# Substitutions in an antibody Fv modelled against a Nisaea DUF1508 domain-containing protein

Target sequence: MIEIYIECWASPDGIRYPWSIWQDGRQVDSSHATSLYENPDEAEEAARKYCNDVLKTSPSNVVRL

Starting Fv, heavy chain (HC) and light chain (LC) variable domains: VH: EVQLQQSGAELVRPGALVKLSCKASGFSITGRFVHWVKQRPEQGLEWIGWIDTGDGEAIYDPRFRGKASITADTSSNTAYLQLSSLTSEDAAVYYCATIAGDGGRARLYWGQGTTLTVSA VL: DIQMTQSPSSLFASLGGKVTITCKASQDISNELAWFQHKPGKGPRLLIHYASKLEPGIPSRFSGSGSGRDYSFSISNLEPEDIATYYCLQSWSLKTFGGGTKLEIK

In silico complex, binder last:
Amino acid sequence: MIEIYIECWASPDGIRYPWSIWQDGRQVDSSHATSLYENPDEAEEAARKYCNDVLKTSPSNVVRL
Amino acid sequence: EVQLQQSGAELVRPGALVKLSCKASGFSITGRFVHWVKQRPEQGLEWIGWIDTGDGEAIYDPRFRGKASITADTSSNTAYLQLSSLTSEDAAVYYCATIAGDGGRARLYWGQGTTLTVSA
Amino acid sequence: DIQMTQSPSSLFASLGGKVTITCKASQDISNELAWFQHKPGKGPRLLIHYASKLEPGIPSRFSGSGSGRDYSFSISNLEPEDIATYYCLQSWSLKTFGGGTKLEIK
């Protein structure tokens, strides 16, 4: 089971939407605090691309907090 | 068992400094975002800030800049909230939270809360 | 920063009934809105994220809707365990809780 979490990181210089990727309840990767801050849709797109390209599977769930 | 265990209740004097702890068990806090939330019965919940334990960077709500300092020690698997220059406005229950999993699925876990009392 | 105006501040309702709570943001938050249940002595419990997505394990009688600045949260078929304070949380820019809604069931 692959799950993506997209959280909001706000700094004085901009808004970021870091993602983390979880496999069977264990975090297998995450974006850095300096990742994209444009909008959460771009963060989700990047995380889904990682799942497809690196993990070779689609996520079962995407959670936005 | 996955849990966040917070330090015990604190009674402090105005103007003092306090450091609250949030220890993870059943998982590592390394590479996590750990949040701190303040709860007062009449004012509800307030997000204080969070730390990215991957690089040690913390972010704060503007209302808590200069008041709160969030740190983490990954070697002890513990996050900390330090509050300075305490006043009666700081008396509250403080919660830590993070996304974690126990080998089944990921979800948002919360500590049990730490009650801070500031004596007049 | 974004302000969240949550209404009403308190509610009385009947068992088996339905309640609706609203949150209005000071700006468009693009569905970055969650709903939490908070009971005394426990940490808050995530019910709904991204305005309308139900957290796994949460009963389907909880629901959320809305977009832009205006968001709603409903509980149908009210049960005694639904007595709690409910909060919205925006996560578009920093994180801001609504003022909370204390729900009492009669």
């Amino acid at each position: 089971m692959i799950e993506i979490y997209i959280e909001c990181w706000a700094s004085p210089d901009g808004i970021r939407y870091p993602w983390s990727i979880w496999q069977d309840g264990r975090q297998v990767d995450s974006s850095h605090a300096t990742s994209l801050y444009e909008n959460p849709d771009e963060a989700e797109e990047a995380a889904r691309k990682y799942c497809n390209d690196v993990l070779k599977t689609s996520p079962s769930n995407v959670v936005r907090l | 068992e996955v849990q966040l265990q917070q330090s015990g209740a604190e009674l402090v004097r105005p103007g003092a400094l306090v450091k609250l702890s949030c220890k993870a068990s059943g998982f590592s806090i390394t590479g996590r975002f750990v949040h701190w939330v303040k709860q007062r019965p009449e004012q509800g919940l307030e997000w204080i800030g969070w730390i990215d334990t991957g690089d040690g960077e913390a972010i704060y709500d503007p209302r808590f800049r200069g008041k709160a300092s969030i740190t983490a020690d990954t070697s002890s698997n513990t996050a900390y909230l330090q509050l300075s220059s305490l006043t009666s406005e700081d008396a509250a229950v403080y919660y830590c939270a993070t996304i974690a999993g126990d080998g089944g699925r990921a979800r948002l876990y919360w500590g049990q809360g730490t009650t801070l009392t500031v004596s007049a | 920063d974004i302000q969240m105006t949550q209404s009403p501040s308190s509610l009385f309702a009947s068992l088996g009934g339905k309640v609706t709570i609203t949150c209005k943001a000071s700006q468009d938050i693009s569905n970055e809105l969650a709903w939490f249940q908070h009971k005394p002595g426990k940490g808050p419990r995530l019910l709904i994220h991204y305005a309308s997505k139900l957290e796994p394990g949460i009963p389907s009688r909880f629901s959320g809707s809305g977009s832009g600045r205006d968001y709603s949260f409903s509980i149908s078929n009210l049960e005694p365990e639904d007595i709690a304070t409910y909060y919205c949380l925006q996560s578009w820019s920093l994180k801001t809780f609504g003022g909370g809604t204390k729900l009492e069931i009669k």

The target was a DUF1508 domain-containing protein from Nisaea, possibly a single domain of it. Residues are numbered sequentially along each chain, not by an antibody scheme, and those without an HC or LC label belong to the target. All structures and effects on binding were predicted by computation, and none was measured in a laboratory.

The site lay largely on the target's strands and adjoining loops. In the starting model, the HC covered Glu3, Tyr5, Glu7, Trp9, Trp22 and Gln27, while the LC met Tyr17, helical Pro40 and the terminal stretch from Val63 to Leu65. Each design was built on and compared with the template, the best sequence up to that point.

## HC F33K and LC K95S

With HC F33K and LC K95S, the binder was predicted to bind the target far less tightly. In the template, HC Phe33 of CDR-H1 lay against Glu7, Trp9 and Pro18, and LC Lys95 of CDR-L3 hydrogen-bonded to the Leu65 backbone. The variant gave no reliable model of the complex and was dropped. Losing either the aromatic packing or the long hydrogen-bond donor could have been responsible.

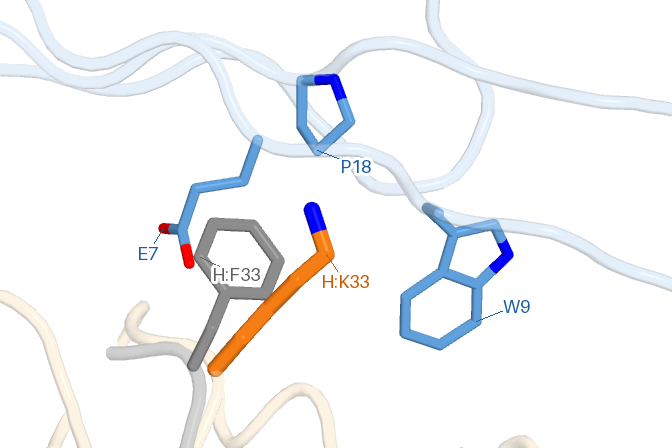
HC F33K overlaid on the template's pose near Glu7, Trp9 and Pro18, with the old side chain gray, the new one orange and target residues blue. Only one of the repeated predictions is pictured each time, with dashes for its possible hydrogen bonds; only those that persist from model to model count as bonds in the text.

## HC G31D and I99T

The predicted outcome of HC G31D and I99T for engagement of the target was essentially no change. HC Asp31 in CDR-H1 kept the hydrogen bond to Gln27, which was made through the backbone and needed no particular side chain. In CDR-H3, the smaller HC Thr99 still rested on Tyr5 and Trp22 but no longer packed against Glu7 as isoleucine had. The template was kept.

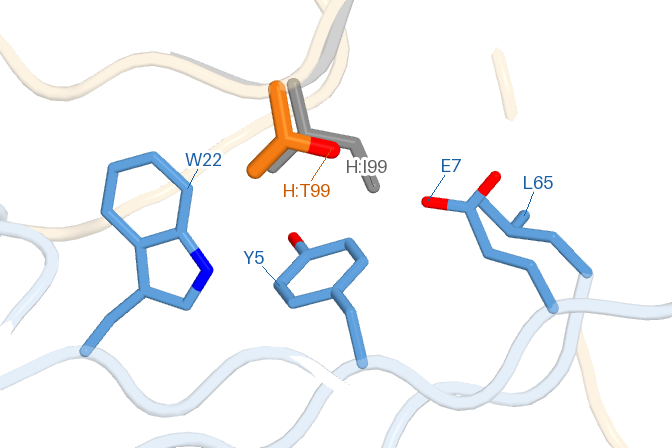
HC I99T with Tyr5, Glu7 and Trp22.

## HC I99W, G103Y, A106R and LC S91Y

In the variant carrying HC I99W, G103Y, A106R and LC S91Y, predicted recognition of the target was far poorer. In the template's CDR-H3, HC Ile99 and Ala106 both sat against Tyr5 and Trp22, the HC Ala106 backbone bonded to Glu3 and Tyr5, and HC Gly103 grazed Asp24. LC Ser91 in CDR-L3 lay on Leu65. Every substitution added bulk, so crowding was a plausible cause, although no dependable pose emerged to confirm it. None was retained.

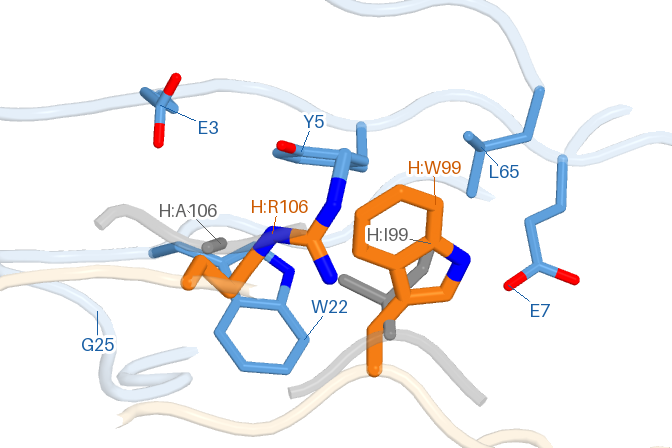
HC A106R and I99W with Glu3, Tyr5, Glu7 and Trp22.

## HC H35R and LC E32F

The prediction flagged HC H35R and LC E32F as a possible affinity gain. HC Arg35 in CDR-H1 turned the histidine's hydrogen bond with Glu7 into a salt bridge. LC Phe32 in CDR-L1 gave up the glutamate's salt bridge to Arg64 but kept its packing on Pro40 and Arg64. Elsewhere, HC Glu57 paired with Arg16 and HC Gly104 formed a backbone bond with Gly25, while HC Phe33 and Ile99 stopped packing on Glu7. Either the new charge pairing or the more hydrophobic LC surface may have helped. This design became the template.

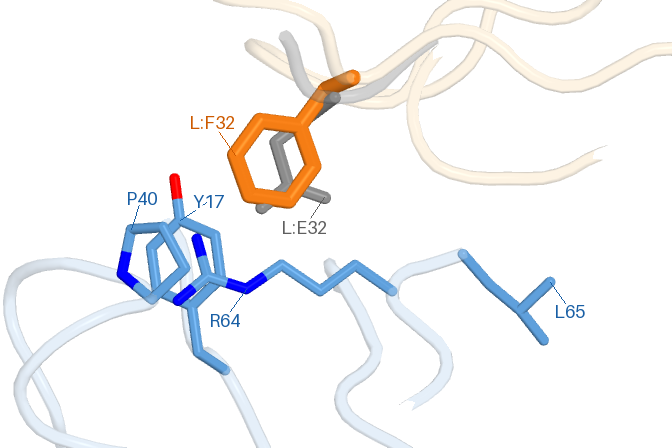
LC E32F with Tyr17, Pro40 and Arg64.

## HC F33M, L108E and LC Y50K

With HC F33M, L108E and LC Y50K, the modelled binder appeared to bind about as tightly as the template. HC Met33 held on to Pro18 but lost Trp9, and CDR-H3 position 108 remained peripheral as glutamate. LC Lys50 in CDR-L2 packed on Arg64 as tyrosine had, though it brought like charges together. A backbone bond between HC Gly101 and Gly25 also disappeared. The contacts did not explain why these changes were tolerated, and the template was unchanged.

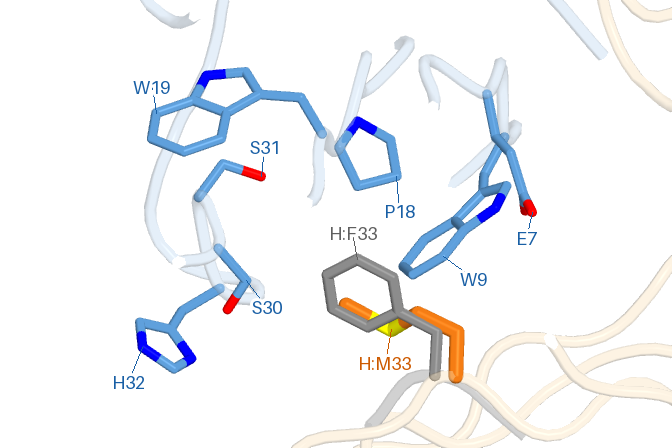
HC F33M with Glu7, Trp9 and Pro18.

## HC D55E, E57G, A106V and LC L94I

The computed outcome of HC D55E, E57G, A106V and LC L94I for target engagement was a loss. In the template's CDR-H2, HC Asp55 only brushed Ala33, whereas HC Glu57 formed a salt bridge with Arg16 that glycine could not make. Valine introduced a branch where HC Ala106 met Trp22, and isoleucine reshaped the CDR-L3 side chain lying on Ala10. The variant could not be placed with confidence, leaving the cause unresolved, and it was discarded.

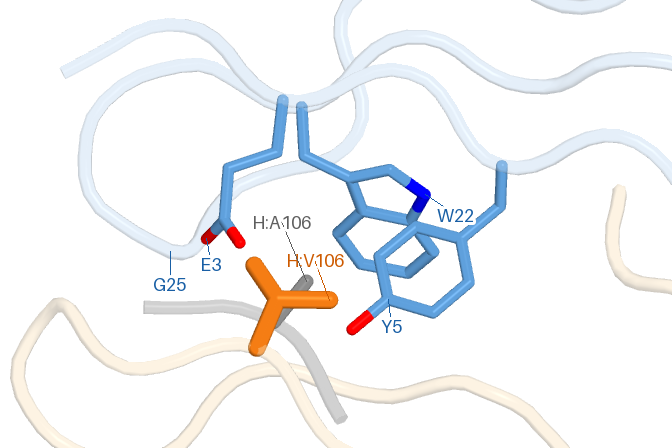
HC A106V with Glu3, Tyr5 and Trp22.

## HC G31N, R32Q, D52H and LC L94M

In the HC G31N, R32Q, D52H and LC L94M variant, predicted recognition of the target was better. HC Asn31 preserved the backbone bond to Gln27, and LC Met94 still packed on Ala10. HC Gln32 in CDR-H1 only skimmed Trp22, against which arginine had packed. In CDR-H2, HC His52 exchanged the aspartate's hydrogen bond and packing at Ala33 for light contact with Ser30 and Ser31. The salt bridge from HC Glu57 to Arg16 was lost as well, so the contacts offered no clear reason for the gain. All four substitutions entered the template.

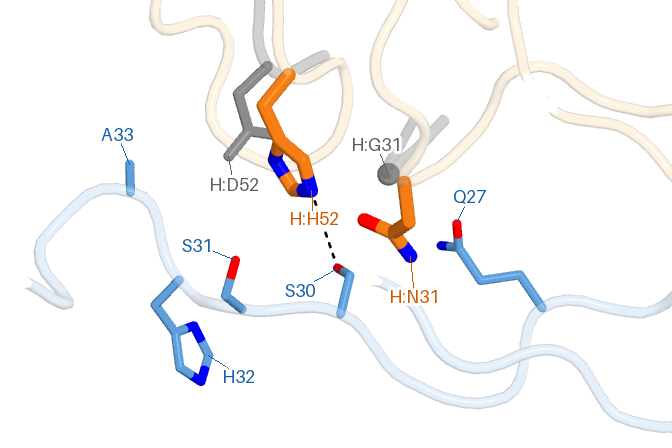
HC D52H and G31N with Gln27, Ser30, Ser31 and Ala33.

## HC G104A and LC H49I

HC G104A with LC H49I was flagged for a large predicted loss of affinity. HC Ala104 in CDR-H3 stayed at the fringe of Met1, Asp24 and Gly25, and framework residue LC Ile49 packed on Val63 as histidine had. HC Arg65 even gained contacts with Ser11 and Pro12. These contacts did not account for the loss, although the loop may have needed glycine's backbone freedom. The pair was not adopted.

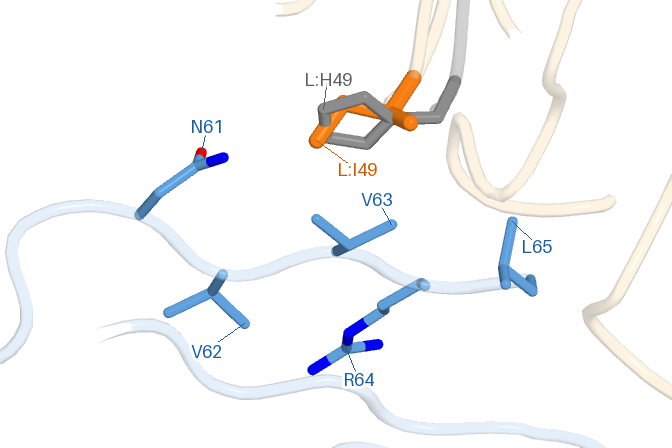
LC H49I with Val63, Arg64 and Leu65.

## HC R35L and L108I

With HC R35L and L108I, the binder was expected to hold the target much less tightly. HC Arg35 had formed a salt bridge with Glu7 and packed on Trp9, whereas HC Leu108 had only grazed Tyr5 and Leu65. No trustworthy pose was obtained. Leucine can neither pair with nor donate a hydrogen bond to a carboxylate, which made HC position 35 the likelier cause. The template was retained.

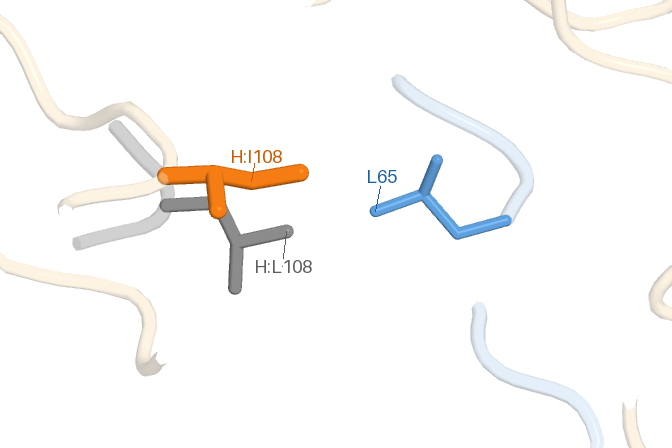
HC L108I with Leu65.

## HC D55T, E57D and LC H49R

For target engagement, the predicted outcome of HC D55T, E57D and LC H49R was a large loss. The two CDR-H2 residues had made only marginal contacts, at Ala33 and Arg16, while LC His49 had packed on Val63. Arginine there may have placed unfavorable bulk and positive charge near Arg64, but the modelled complex was too uncertain to show this. The design was set aside.

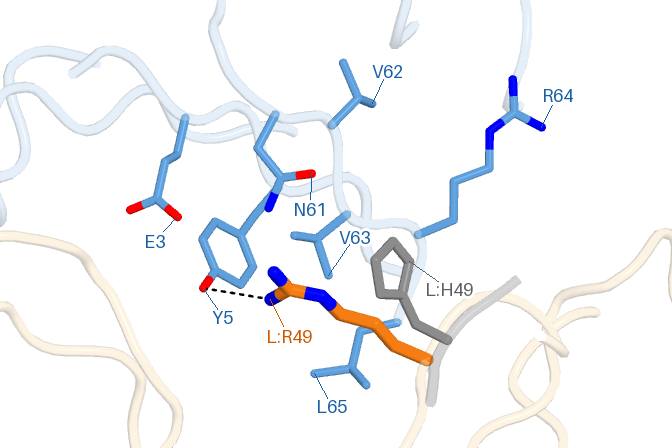
LC H49R with Val63, Arg64 and Leu65.

## HC D55E and A106L

In the HC D55E and A106L variant, computed recognition was far poorer. No credible pose was found, and the template stood. HC Ala106 had packed on Trp22 with its backbone bonded to Glu3 and Tyr5, a close approach that probably left little room for leucine. Arginine and valine had also appeared in unfavorable designs. However, HC D55E accompanied both valine and leucine, so its contribution could not be excluded despite the aspartate's slight contact with Ala33.

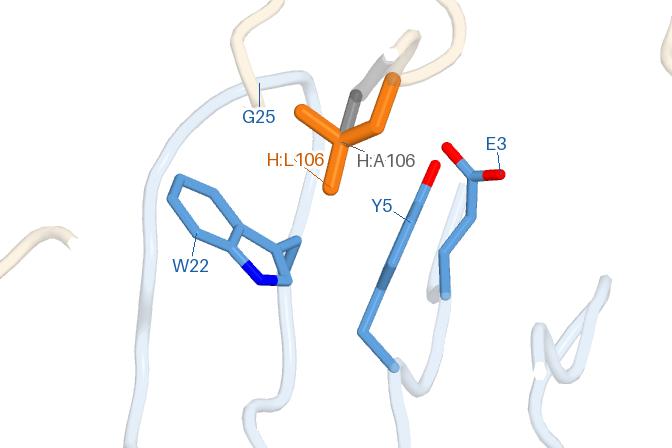
HC A106L with Glu3, Tyr5, Trp22 and Gly25.

## HC R35E, I59P, G101M and R105G

The prediction for HC R35E, I59P, G101M and R105G flagged a large affinity loss. The substitutions removed the arginines that paired with Glu7 and Glu3, replacing the former with a like charge. Proline displaced HC Ile59, which had packed on Ser11 and Arg16 from CDR-H2, and methionine displaced HC Gly101, whose backbone had bonded to Gly25. Lost charge complementarity and altered loop geometry were both plausible causes, but there was no reliable pose to examine. Nothing was carried forward.

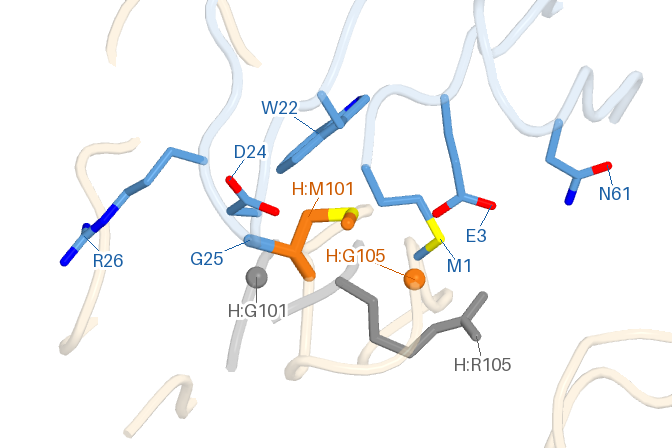
HC G101M and R105G with Glu3, Asp24 and Gly25.

## HC I51V, A100G and LC F32L

With HC I51V, A100G and LC F32L, the binder appeared in the prediction to bind more tightly. HC position 51 in CDR-H2 made no consistent target contact as either residue, and HC Gly100 in CDR-H3 lost the alanine's faint contact with Trp22. LC Leu32 kept Pro40 and Arg64 and added Tyr17, while LC Trp92 regained a backbone hydrogen bond to Tyr17. A better fit of leucine in this patch was a reasonable inference, though the substitution was not tested alone. This design became the template.

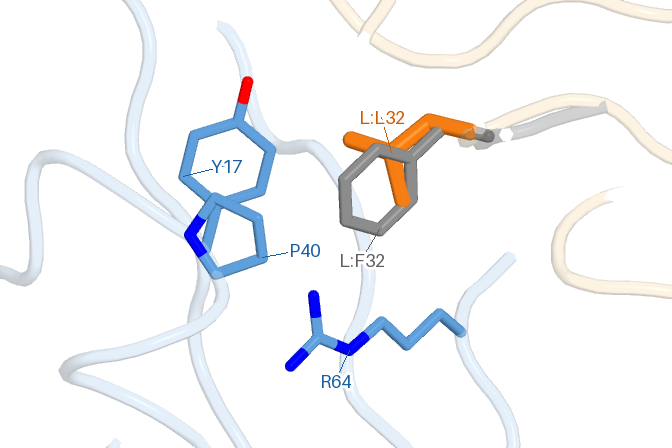
LC F32L with Tyr17, Pro40 and Arg64.

## HC R35H and E57L

The modelled outcome of HC R35H and E57L for engagement was an improvement. The restored HC His35 hydrogen-bonded to Glu7 in place of the salt bridge, and HC Ile99 packed against Glu7 again. HC Leu57 touched Trp9 more lightly than glutamate had, so new hydrophobic contact did not explain the gain. Glu7 seemed to accept either donor, and the earlier gain with arginine may have owed more to LC E32F. Both substitutions were carried forward.

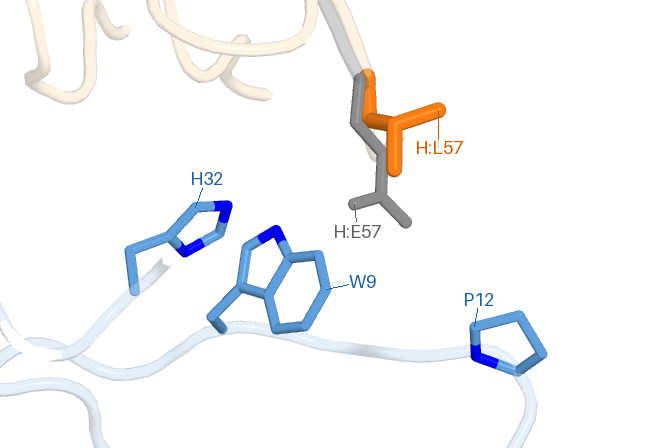
HC E57L with Trp9, Pro12 and His32.

## HC H52D and LC L32E

In the HC H52D and LC L32E variant, predicted recognition was far poorer. Both substitutions restored starting residues. HC Asp52 kept the histidine's packing on target His32, added a hydrogen bond to it and reached Trp9. LC Glu32 recovered the Arg64 salt bridge and packed on Pro40 but lost Tyr17. New contacts also formed from HC Leu57 to Pro12 and from the HC Arg107 backbone to Tyr5. The cost of stripping water from two carboxylates may have outweighed these additions. The template was kept.

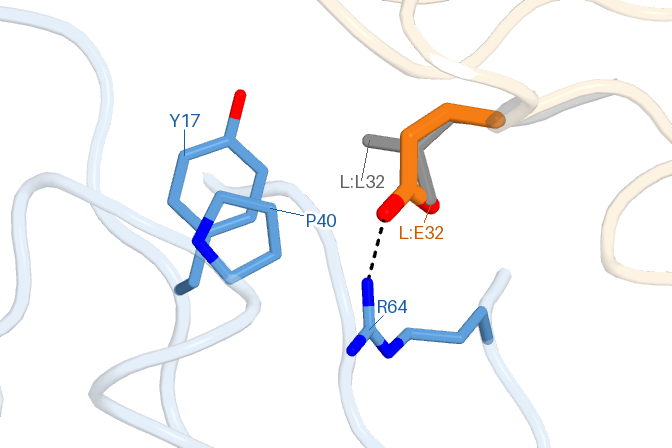
LC L32E with Tyr17, Pro40 and Arg64.

## HC I59A, LC S91Q and LC M94I

HC I59A, LC S91Q and LC M94I together were flagged for a large predicted affinity loss. HC Ala59 lost the isoleucine's packing on Trp9 and only brushed Ala10. In CDR-L3, LC Gln91 packed on Leu65 and bonded to its backbone, and LC Ile94 packed on Ala10, where serine and methionine had made only light contacts. Uncovering Trp9 may have cost more than these contacts supplied. The design was not adopted.

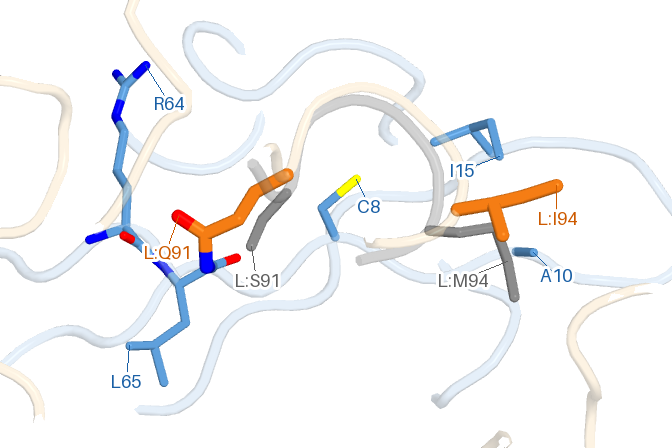
LC S91Q and M94I with Cys8, Ala10, Ile15 and Leu65.

## The resulting design

The best design overall was the template established by HC R35H and E57L: VH: EVQLQQSGAELVRPGALVKLSCKASGFSITNQFVHWVKQRPEQGLEWIGWVHTGDGLAIYDPRFRGKASITADTSSNTAYLQLSSLTSEDAAVYYCATIGGDGGRARLYWGQGTTLTVSA VL: DIQMTQSPSSLFASLGGKVTITCKASQDISNLLAWFQHKPGKGPRLLIHYASKLEPGIPSRFSGSGSGRDYSFSISNLEPEDIATYYCLQSWSMKTFGGGTKLEIK

It differed from the start by HC G31N, R32Q, I51V, D52H, E57L and A100G, and by LC E32L and L94M. Its interface was modelled with confidence, and it was predicted to bind far better than the starting Fv.

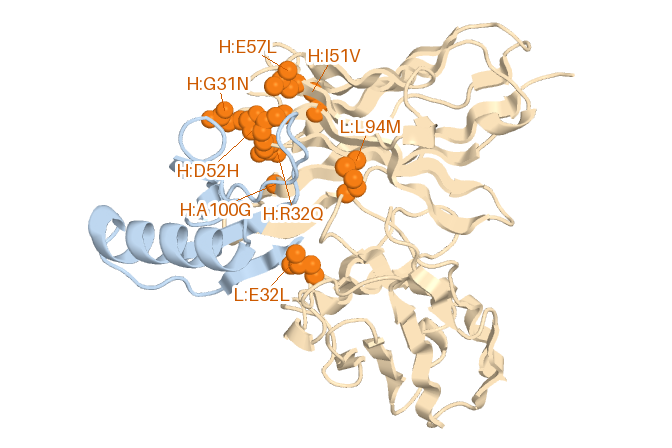
The whole final complex, with the target pale blue, the binder pale orange and side chains that differ from the start as orange spheres.

## What the predictions favored

Because substitutions were always combined, preferences at single positions remained inferences. The predictions favored donors facing the target's acidic strand: histidine or arginine at HC 35 for Glu7, and HC Arg105 for Glu3. Around Tyr5 and Trp22, they favored a small HC Ala106 with its backbone bonds intact and a moderately sized isoleucine or threonine at HC 99. Hydrophobic HC Phe33, Trp50 and Ile59 covered Trp9, with methionine tolerated at HC 33. HC His52 and Asp55 met target His32, and the HC 31 backbone bonded to Gln27.

On the LC, the predictions favored hydrophobic Leu32 against Tyr17 and Arg64 over a salt-bridging glutamate. LC His49, Tyr50 and Lys95 held Val63, Arg64 and Leu65, respectively, and LC Trp92 engaged Tyr17 and Pro40.

The changes to avoid, on these predictions, were enlarging HC Ala106 or the CDR-H3 glycines, removing the donor at HC 35, shortening HC Ile59, replacing HC Asp55 or LC His49, and restoring the acids at HC 52 and LC 32 together. Added hydrogen bonds and salt bridges did not by themselves signal tighter predicted binding.